Binder edits against the thioesterase YigI

The target was the medium/long-chain acyl-CoA thioesterase YigI from Actinomycetota: MPGQAIDDLTAWLGLTWESAERVRLTIRPELINPAGLLAGPVAYAMVDYSMGSALWQQRSKGERIATIGISINYVQTARGGDVICESVVDRRNDRVAVLRSEVHHEDGRLLATAVGSFAIFPRERLRGFERGPAFPNA

The starting antibody Fv, with heavy chain (HC) and light chain (LC) each numbered sequentially, was: VH: EVQLLESGGGLVQPGGSLRLSCAVSGITYDISYMNWVRQAPGKGLEWIGIIGSGGGTQYATWAKGRFTISRDNSKNTVYLQMNSLRAEDTAVYYCARLRVDYRFGSYIDLWGQGTLVTVSS VL: DIQMTQSPSSVSASVGDRVTITCQSSPSENNIDVSWYQQKPGKAPKLLIYEYDDLESGVPSRFSGSGSGTDFTLTISSLQPEDFATYYCGGGPTFLQPGTFGGGTKVEIK

Modelled complex:
């Protein structure tokens, strides 16, 4: 359900959270690439958002997070149905976290795997920008 | 500045329906997520639901089925349709902006002045 | 759904007093951004503090927030005449949780 108030991209994708570590998406025609297959960027978005929410669930007071990098390998394709992404925080300290994800079709097929790293930093670094829009003026 | 103005409140009989509007004015590109919140006389604040710029909604469990949030982006207006109204729905109804601060941080930072709905025979 | 239990329901205090209001969230396994709001009679709520301890622009420094885990506190270090109002804690909505508010704390002149 897009009513989870994350942002417009998750709403448009139809991304829903079953837990902080697990997201689901129903494949629609708008998400299909020219070859007739689920577009790779969709699976990447599922990975990035579920890694982010998994780490966010474990945050300490005043922590903020940002993606450093994600490496994704596409293993199998899909044309329709539901896709599920599960992410795990493998290890973290006060500055970085390492995560992994698997993307599965509802029929059990493995569609993608990923590893990622996230920066962890104090909210104080953002103090001058915490309330302003993140977007360019216009 | 961004300003929120609710309208459409008034007296309605039990079982009736009413549609509230929330007009958004000022610099508006950051109105992606808009909430409805109500406050019965002498009582606290109660969250009703939220709508995103793409039309996705989420509701409090008690509001599902009777209340529907919609929006018209061409008019910068958000609506609350209320059906099957009861005396306990008497309240001031506020629209409110959700600020999404950095990836997952969020809080309500701007409130309208509210519109009173009275449900009475 | 997240529930916010706020206490006390009211406090009677004098100008210059230190006032402390608490808010407890449940269930404990969710990490939420607690905000604090001030509401004067006949007016809409106004944001004071977000992320449990960050002060909204224009809010006097006598207001402060703190919290850990599920326990959150709003403190007014030296109460002023304009601070007599009702205060609410709030949380969400988020990707997992609907929005919620505490029951409110009325701060009254003694």

All structures and binding effects described here were predicted by computation, and none was measured.

1. Modeling suggested that, upon HC p.Tyr102Ser, the binder gained affinity for the target. In CDR-H3, the tyrosine had rested against target Arg64, Ile65 and Leu126 and hydrogen-bonded to the Ile65 backbone. Serine kept only the Arg64 contact, while LC Glu51 gained a salt bridge to target Lys61. The lost contacts did not explain the gain, although a smaller side chain may have let neighboring loops settle more favorably. This design became the current lead.

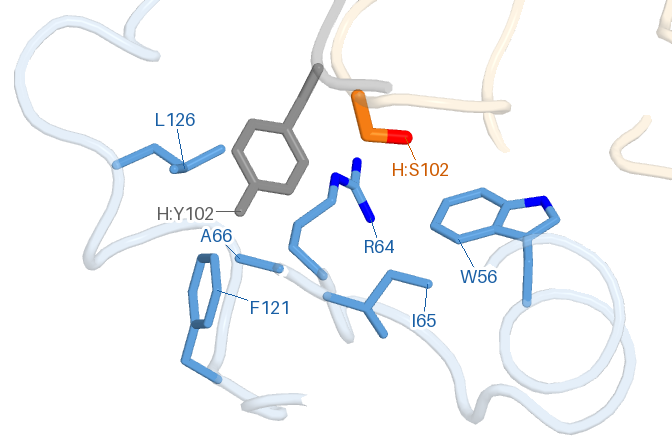
HC p.Tyr102Ser near target Arg64, Ile65 and Leu126, with the old side chain gray, the new one orange and target residues blue. Each close-up shows one of several predicted models, with close polar atoms joined by dashes; the text counts only contacts that most of the models share.

2. With LC p.Asp33Tyr, the predicted binding outlook was neutral. This CDR-L1 aspartate had formed a salt bridge with target Arg59, whereas tyrosine lay against both Arg59 and Trp56. Elsewhere, HC Phe104 reached target Ile6, and HC Arg103 lost its hydrogen bond to target Thr67. An aromatic ring suits both arginine and tryptophan as a neighbor, so its packing may have compensated for the missing charge pair. The edit was not kept.

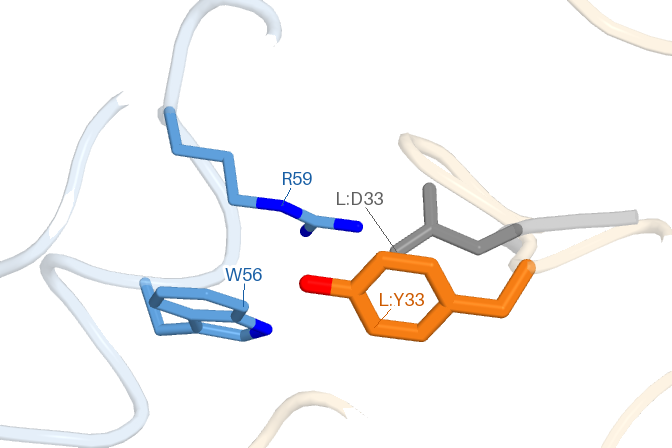
LC p.Asp33Tyr beside target Trp56 and Arg59.

3. The binder with LC p.Asp33Gln was predicted to underperform the current lead. Glutamine gave up the salt bridge and only grazed target Trp56 and Arg59. The bridge from LC Glu51 to target Lys61 also disappeared, as did the contact of LC Leu96 with target Ala20. Offering neither aspartate's charge nor tyrosine's broad face, glutamine apparently put nothing in place of what it removed. Aspartate stayed.

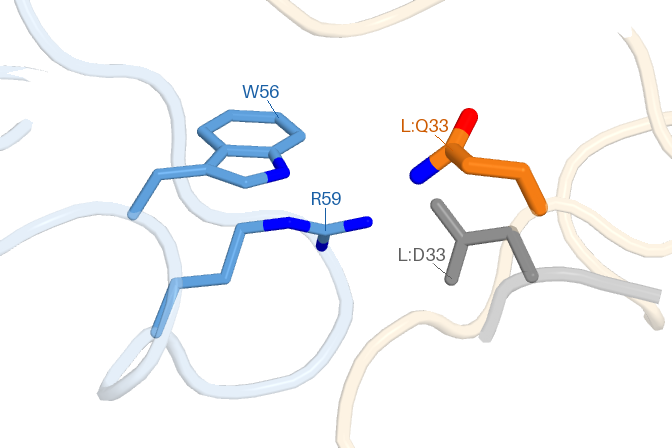
LC p.Asp33Gln beside target Trp56 and Arg59.

4. HC p.Phe104Leu made predicted binding deteriorate sharply. The CDR-H3 phenylalanine had nestled against Gly52, Ser53 and Trp56 of a target helix and Ile65 of a nearby strand. With leucine, the complex could not be modeled reliably, so the new contacts were unknown. Hydrophobicity alone seemed insufficient: a flat ring can lie close over a helical glycine in a way that a branched side chain cannot. The edit was discarded.

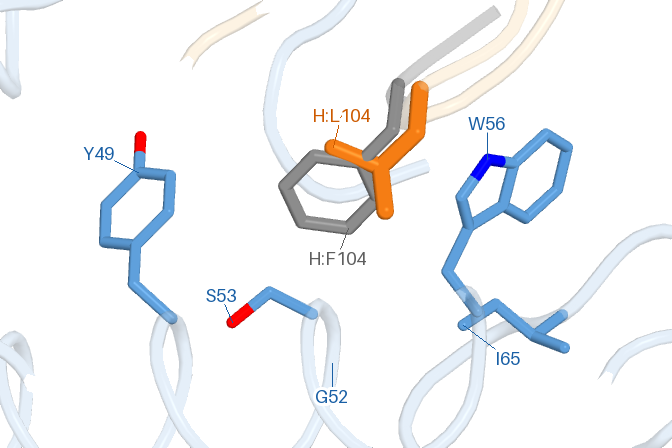
HC p.Phe104Leu among target Gly52, Ser53, Trp56 and Ile65.

5. For HC p.Phe104Arg, computed binding to the target was far weaker. Again, no dependable binding arrangement emerged. Arginine has a planar end, but it would have brought a flexible chain and a positive charge to the uncharged surface around target Trp56 and Ile65, probably a poor substitute for the ring. Phenylalanine was retained.

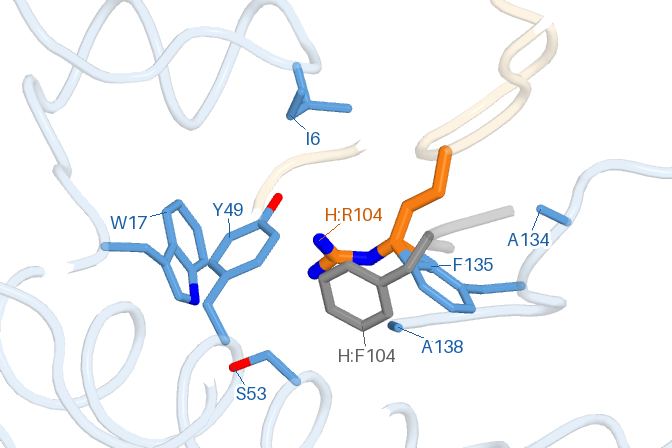
HC p.Phe104Arg with target Ile6, Trp17, Tyr49 and Ser53.

6. Modeling suggested that, upon LC p.Phe95Glu/p.Leu96Pro, the binder lost much of its affinity. In CDR-L3, Phe95 had contacted target Gln4, Trp17, Ala20 and Ser53, while Leu96 had met Trp17, Ser19 and Ala20. The variant could not be placed on the target with confidence. Glutamate may have been unwelcome on this uncharged patch, or proline may have distorted the loop, but their effects could not be separated. Neither edit was kept.

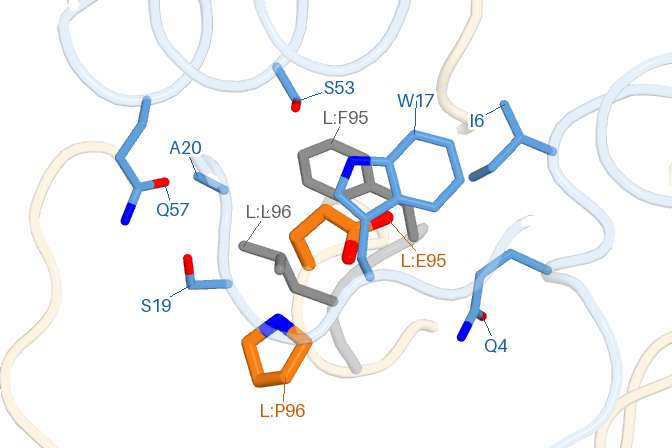
LC p.Phe95Glu/p.Leu96Pro laid onto the earlier design's pose, near target Gln4, Trp17, Ser19, Ala20 and Ser53.

7. The computed outlook for HC p.Gln58Ser was essentially unchanged binding. At this CDR-H2 position, glutamine and serine alike merely brushed target Gln4. Elsewhere, HC Arg99 gained a hydrogen bond to the backbone of target Glu130. Glutamine had apparently contributed little in this pose, so shortening it cost little. The current lead stood.

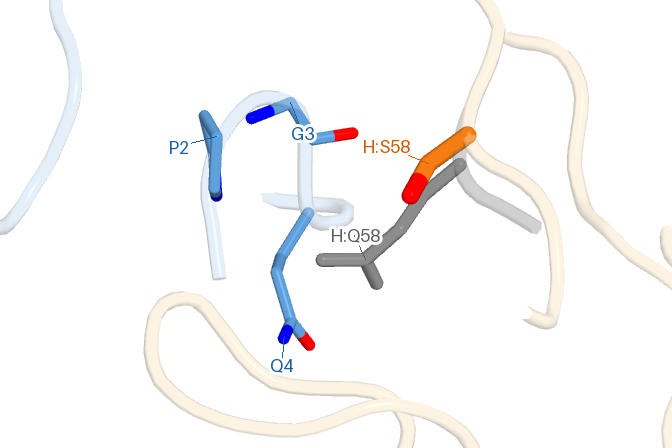
HC p.Gln58Ser near target Pro2, Gly3 and Gln4.

8. The binder with HC p.Gly52Phe was predicted to outbind the current lead by a wide margin. The CDR-H2 glycine had made only glancing contact with target Ala5 and Asp8, whereas phenylalanine lay along Ala5, Ile6, Asp7 and Asp8. The binder shifted, and the backbone of HC Ser53, Gly55 and Gly56 formed hydrogen bonds with target Asp8. Contacts of HC Tyr33 with target Ile6 and of LC Leu96 with target Ala20 were lost. The ring probably filled a gap beside the target's N-terminal segment and positioned the loop to cradle the aspartate. This design became the current lead.

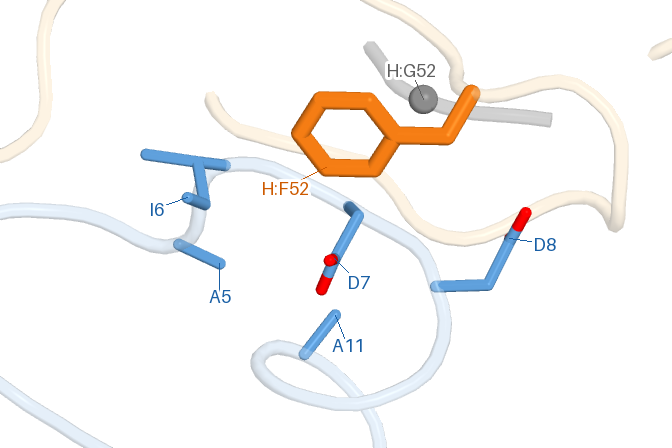
HC p.Gly52Phe along target Ala5, Ile6, Asp7 and Asp8.

9. After LC p.Glu51Thr, modeled binding deteriorated. The CDR-L2 glutamate had formed salt bridges with target Lys61, Arg64 and Arg123. Threonine managed only a hydrogen bond to Arg123, and LC Asp54 also lost its bridge to target Lys61. A short, neutral side chain was presumably unable to balance this cluster of positive charges. Glutamate stayed.

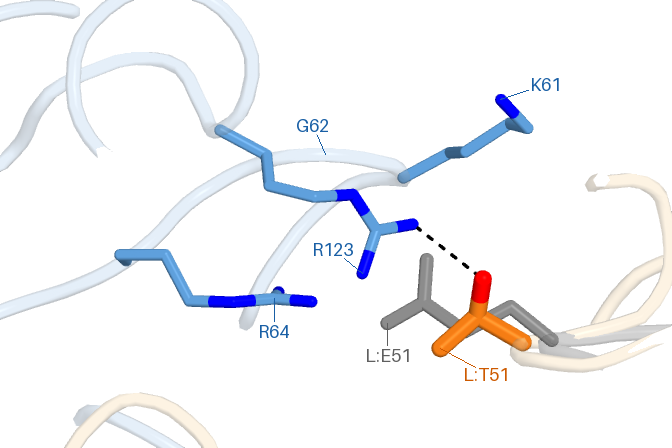
LC p.Glu51Thr facing target Lys61, Arg64 and Arg123.

10. For LC p.Leu96Tyr, predicted binding was steady. By this stage, the CDR-L3 leucine lay against only target Ser19, and tyrosine found no lasting contact with the target. The position therefore seemed peripheral in the shifted pose, where a larger ring neither helped nor hindered. The edit was not carried forward.

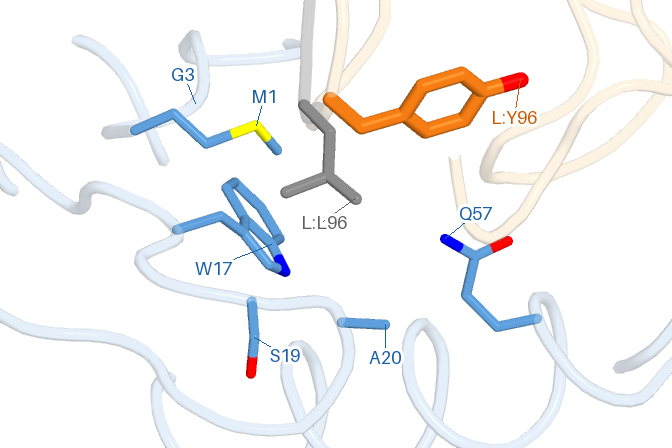
LC p.Leu96Tyr near target Trp17, Ser19 and Ala20.

11. Modeling suggested that, upon HC p.Gln58Phe/p.Phe104His, the binder lost affinity. Phe58 extended the existing contact with target Gln4 to Gly3. His104 kept target Ser53 and Trp56 but no longer reached Ile6, Gly52 or Ile65, although HC Arg103 now lay against target Ile65. Given the earlier results at position 104, the smaller, more polar ring was the likelier cause, but this design did not isolate it. Both edits were dropped.

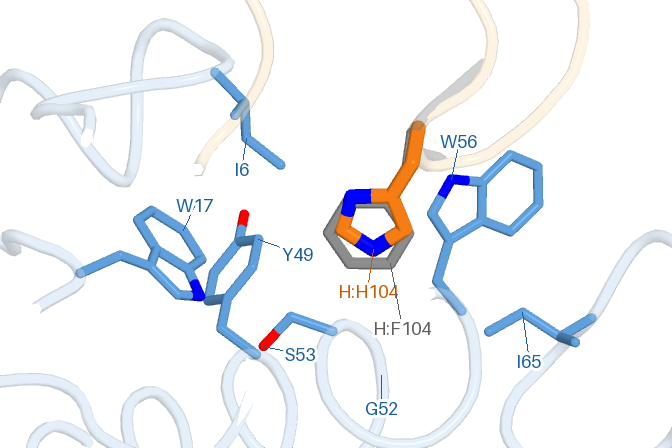
HC p.Phe104His among target Ile6, Gly52, Ser53, Trp56 and Ile65.

12. With HC p.Phe104Asn/LC p.Phe95Trp, the predicted binding outlook was negative. Of the phenylalanine's target partners, HC Asn104 retained only Trp56. LC Trp95 kept target Trp17, Ala20 and Ser53 and added Ser19 and Gln57, but lost Trp56 and a backbone hydrogen bond with Gln4. The binder moved, bringing new hydrogen bonds from the LC Thr94 backbone to target Trp56 and from LC Gln97 to the target Ile6 backbone. These apparently did not make up for the lost packing, although tryptophan's own effect remained unknown. Neither edit was retained.

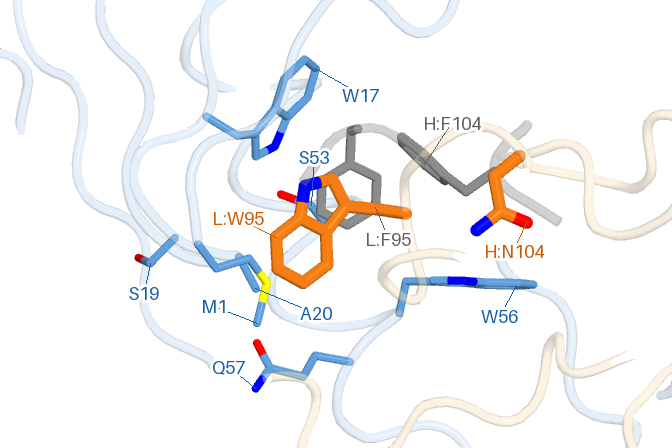
LC p.Phe95Trp/HC p.Phe104Asn near target Trp17, Ser53, Trp56 and Gln57, with the old binder laid onto the new pose.

13. The binder with HC p.Gln58Arg/p.Asp101Ile was expected to outbind the current lead. Where glutamine had simply rested on target Gln4, Arg58 lay against Gly3 and Gln4 and hydrogen-bonded to the backbone of Gly3 and Ala5. In CDR-H3, Ile101 exchanged a salt bridge with target Arg64 for packing against Trp56 and Arg64. HC Ser102 moved from target Arg64 to Ile65, HC Phe104 reached target Tyr49, and the LC Asn30 backbone bonded to target Gln57, while LC Asp33 lost its bridge to target Arg59. Arginine suits exposed backbone carbonyls and isoleucine suits a tryptophan face, so either edit or both could have helped. The pair was carried forward into the current lead.

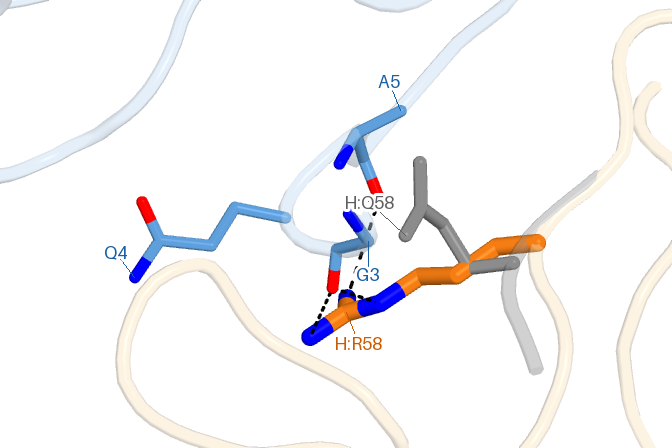
HC p.Gln58Arg beside target Gly3, Gln4 and Ala5.

14. Under HC p.Phe52Gly/LC p.Glu51Asp, computed binding fell steeply. Restored to glycine, HC position 52 scarcely met target Ile6 and Asp8. The pose changed, HC Gly55 and Gly56 released target Asp8, and HC Arg58 lost its bond to target Gly3. LC Asp51 gave up a backbone hydrogen bond to target Lys61, but kept the salt bridges to Arg64 and Arg123 and added another to Arg59. With this charge pairing preserved, and given design 8, removal of the ring was the more plausible cause. Both edits were discarded.

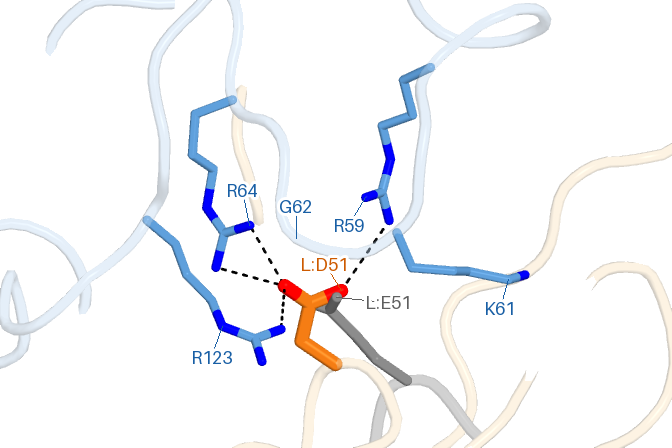
LC p.Glu51Asp among target Arg59, Lys61, Arg64 and Arg123.

15. For HC p.Phe52Ile, predicted binding was lower. Isoleucine contacted target Asp7 and Asp8 but fell short of Ala5 and Ile6, and the backbone hydrogen bonds from HC Ser53, Gly55 and Gly56 to target Asp8 disappeared. Gains elsewhere, including a restored bridge from LC Asp33 to target Arg59, did not compensate. Like glycine, the branched side chain seemed unable to hold CDR-H2 in place as the ring had. Phenylalanine stayed.

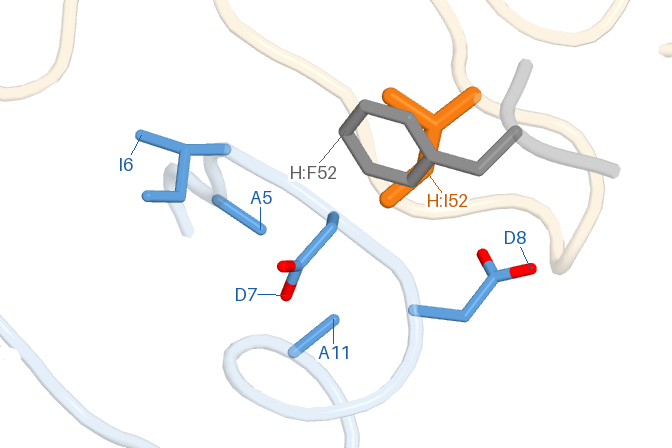
HC p.Phe52Ile along target Ala5, Ile6, Asp7 and Asp8.

The best design overall was design 13, carrying HC p.Gly52Phe/p.Gln58Arg/p.Asp101Ile/p.Tyr102Ser. Its interface was modeled with confidence, and it was predicted to bind far better than the starting Fv. Its sequence was: VH: EVQLLESGGGLVQPGGSLRLSCAVSGITYDISYMNWVRQAPGKGLEWIGIIFSGGGTRYATWAKGRFTISRDNSKNTVYLQMNSLRAEDTAVYYCARLRVISRFGSYIDLWGQGTLVTVSS VL: DIQMTQSPSSVSASVGDRVTITCQSSPSENNIDVSWYQQKPGKAPKLLIYEYDDLESGVPSRFSGSGSGTDFTLTISSLQPEDFATYYCGGGPTFLQPGTFGGGTKVEIK

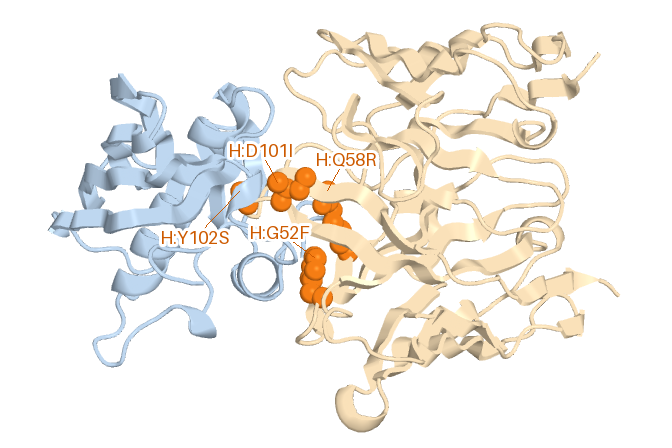
The final complex, with the target pale blue, the binder pale orange and the side chains that differ from the start as orange spheres.

Against this target, the predictions favored phenylalanine at HC 104, against the helix bearing target Gly52 and Trp56, and at HC 52, along target Ala5 to Asp8, where the CDR-H2 backbone could then grip Asp8. They favored an acid at LC 51 facing target Arg64 and Arg123, a small serine at HC 102, and, as a pair, arginine at HC 58 with isoleucine at HC 101. LC Phe95 beside target Trp17 and HC Arg103 opposite target Asp48 remained in the interface, though neither was edited alone. LC 96 tolerated tyrosine, and LC 33 accepted aspartate or tyrosine. The predictions argued against glycine or isoleucine at HC 52, aliphatic, charged or polar replacements at HC 104, threonine at LC 51, glutamine at LC 33, and glutamate with proline at LC 95 and 96.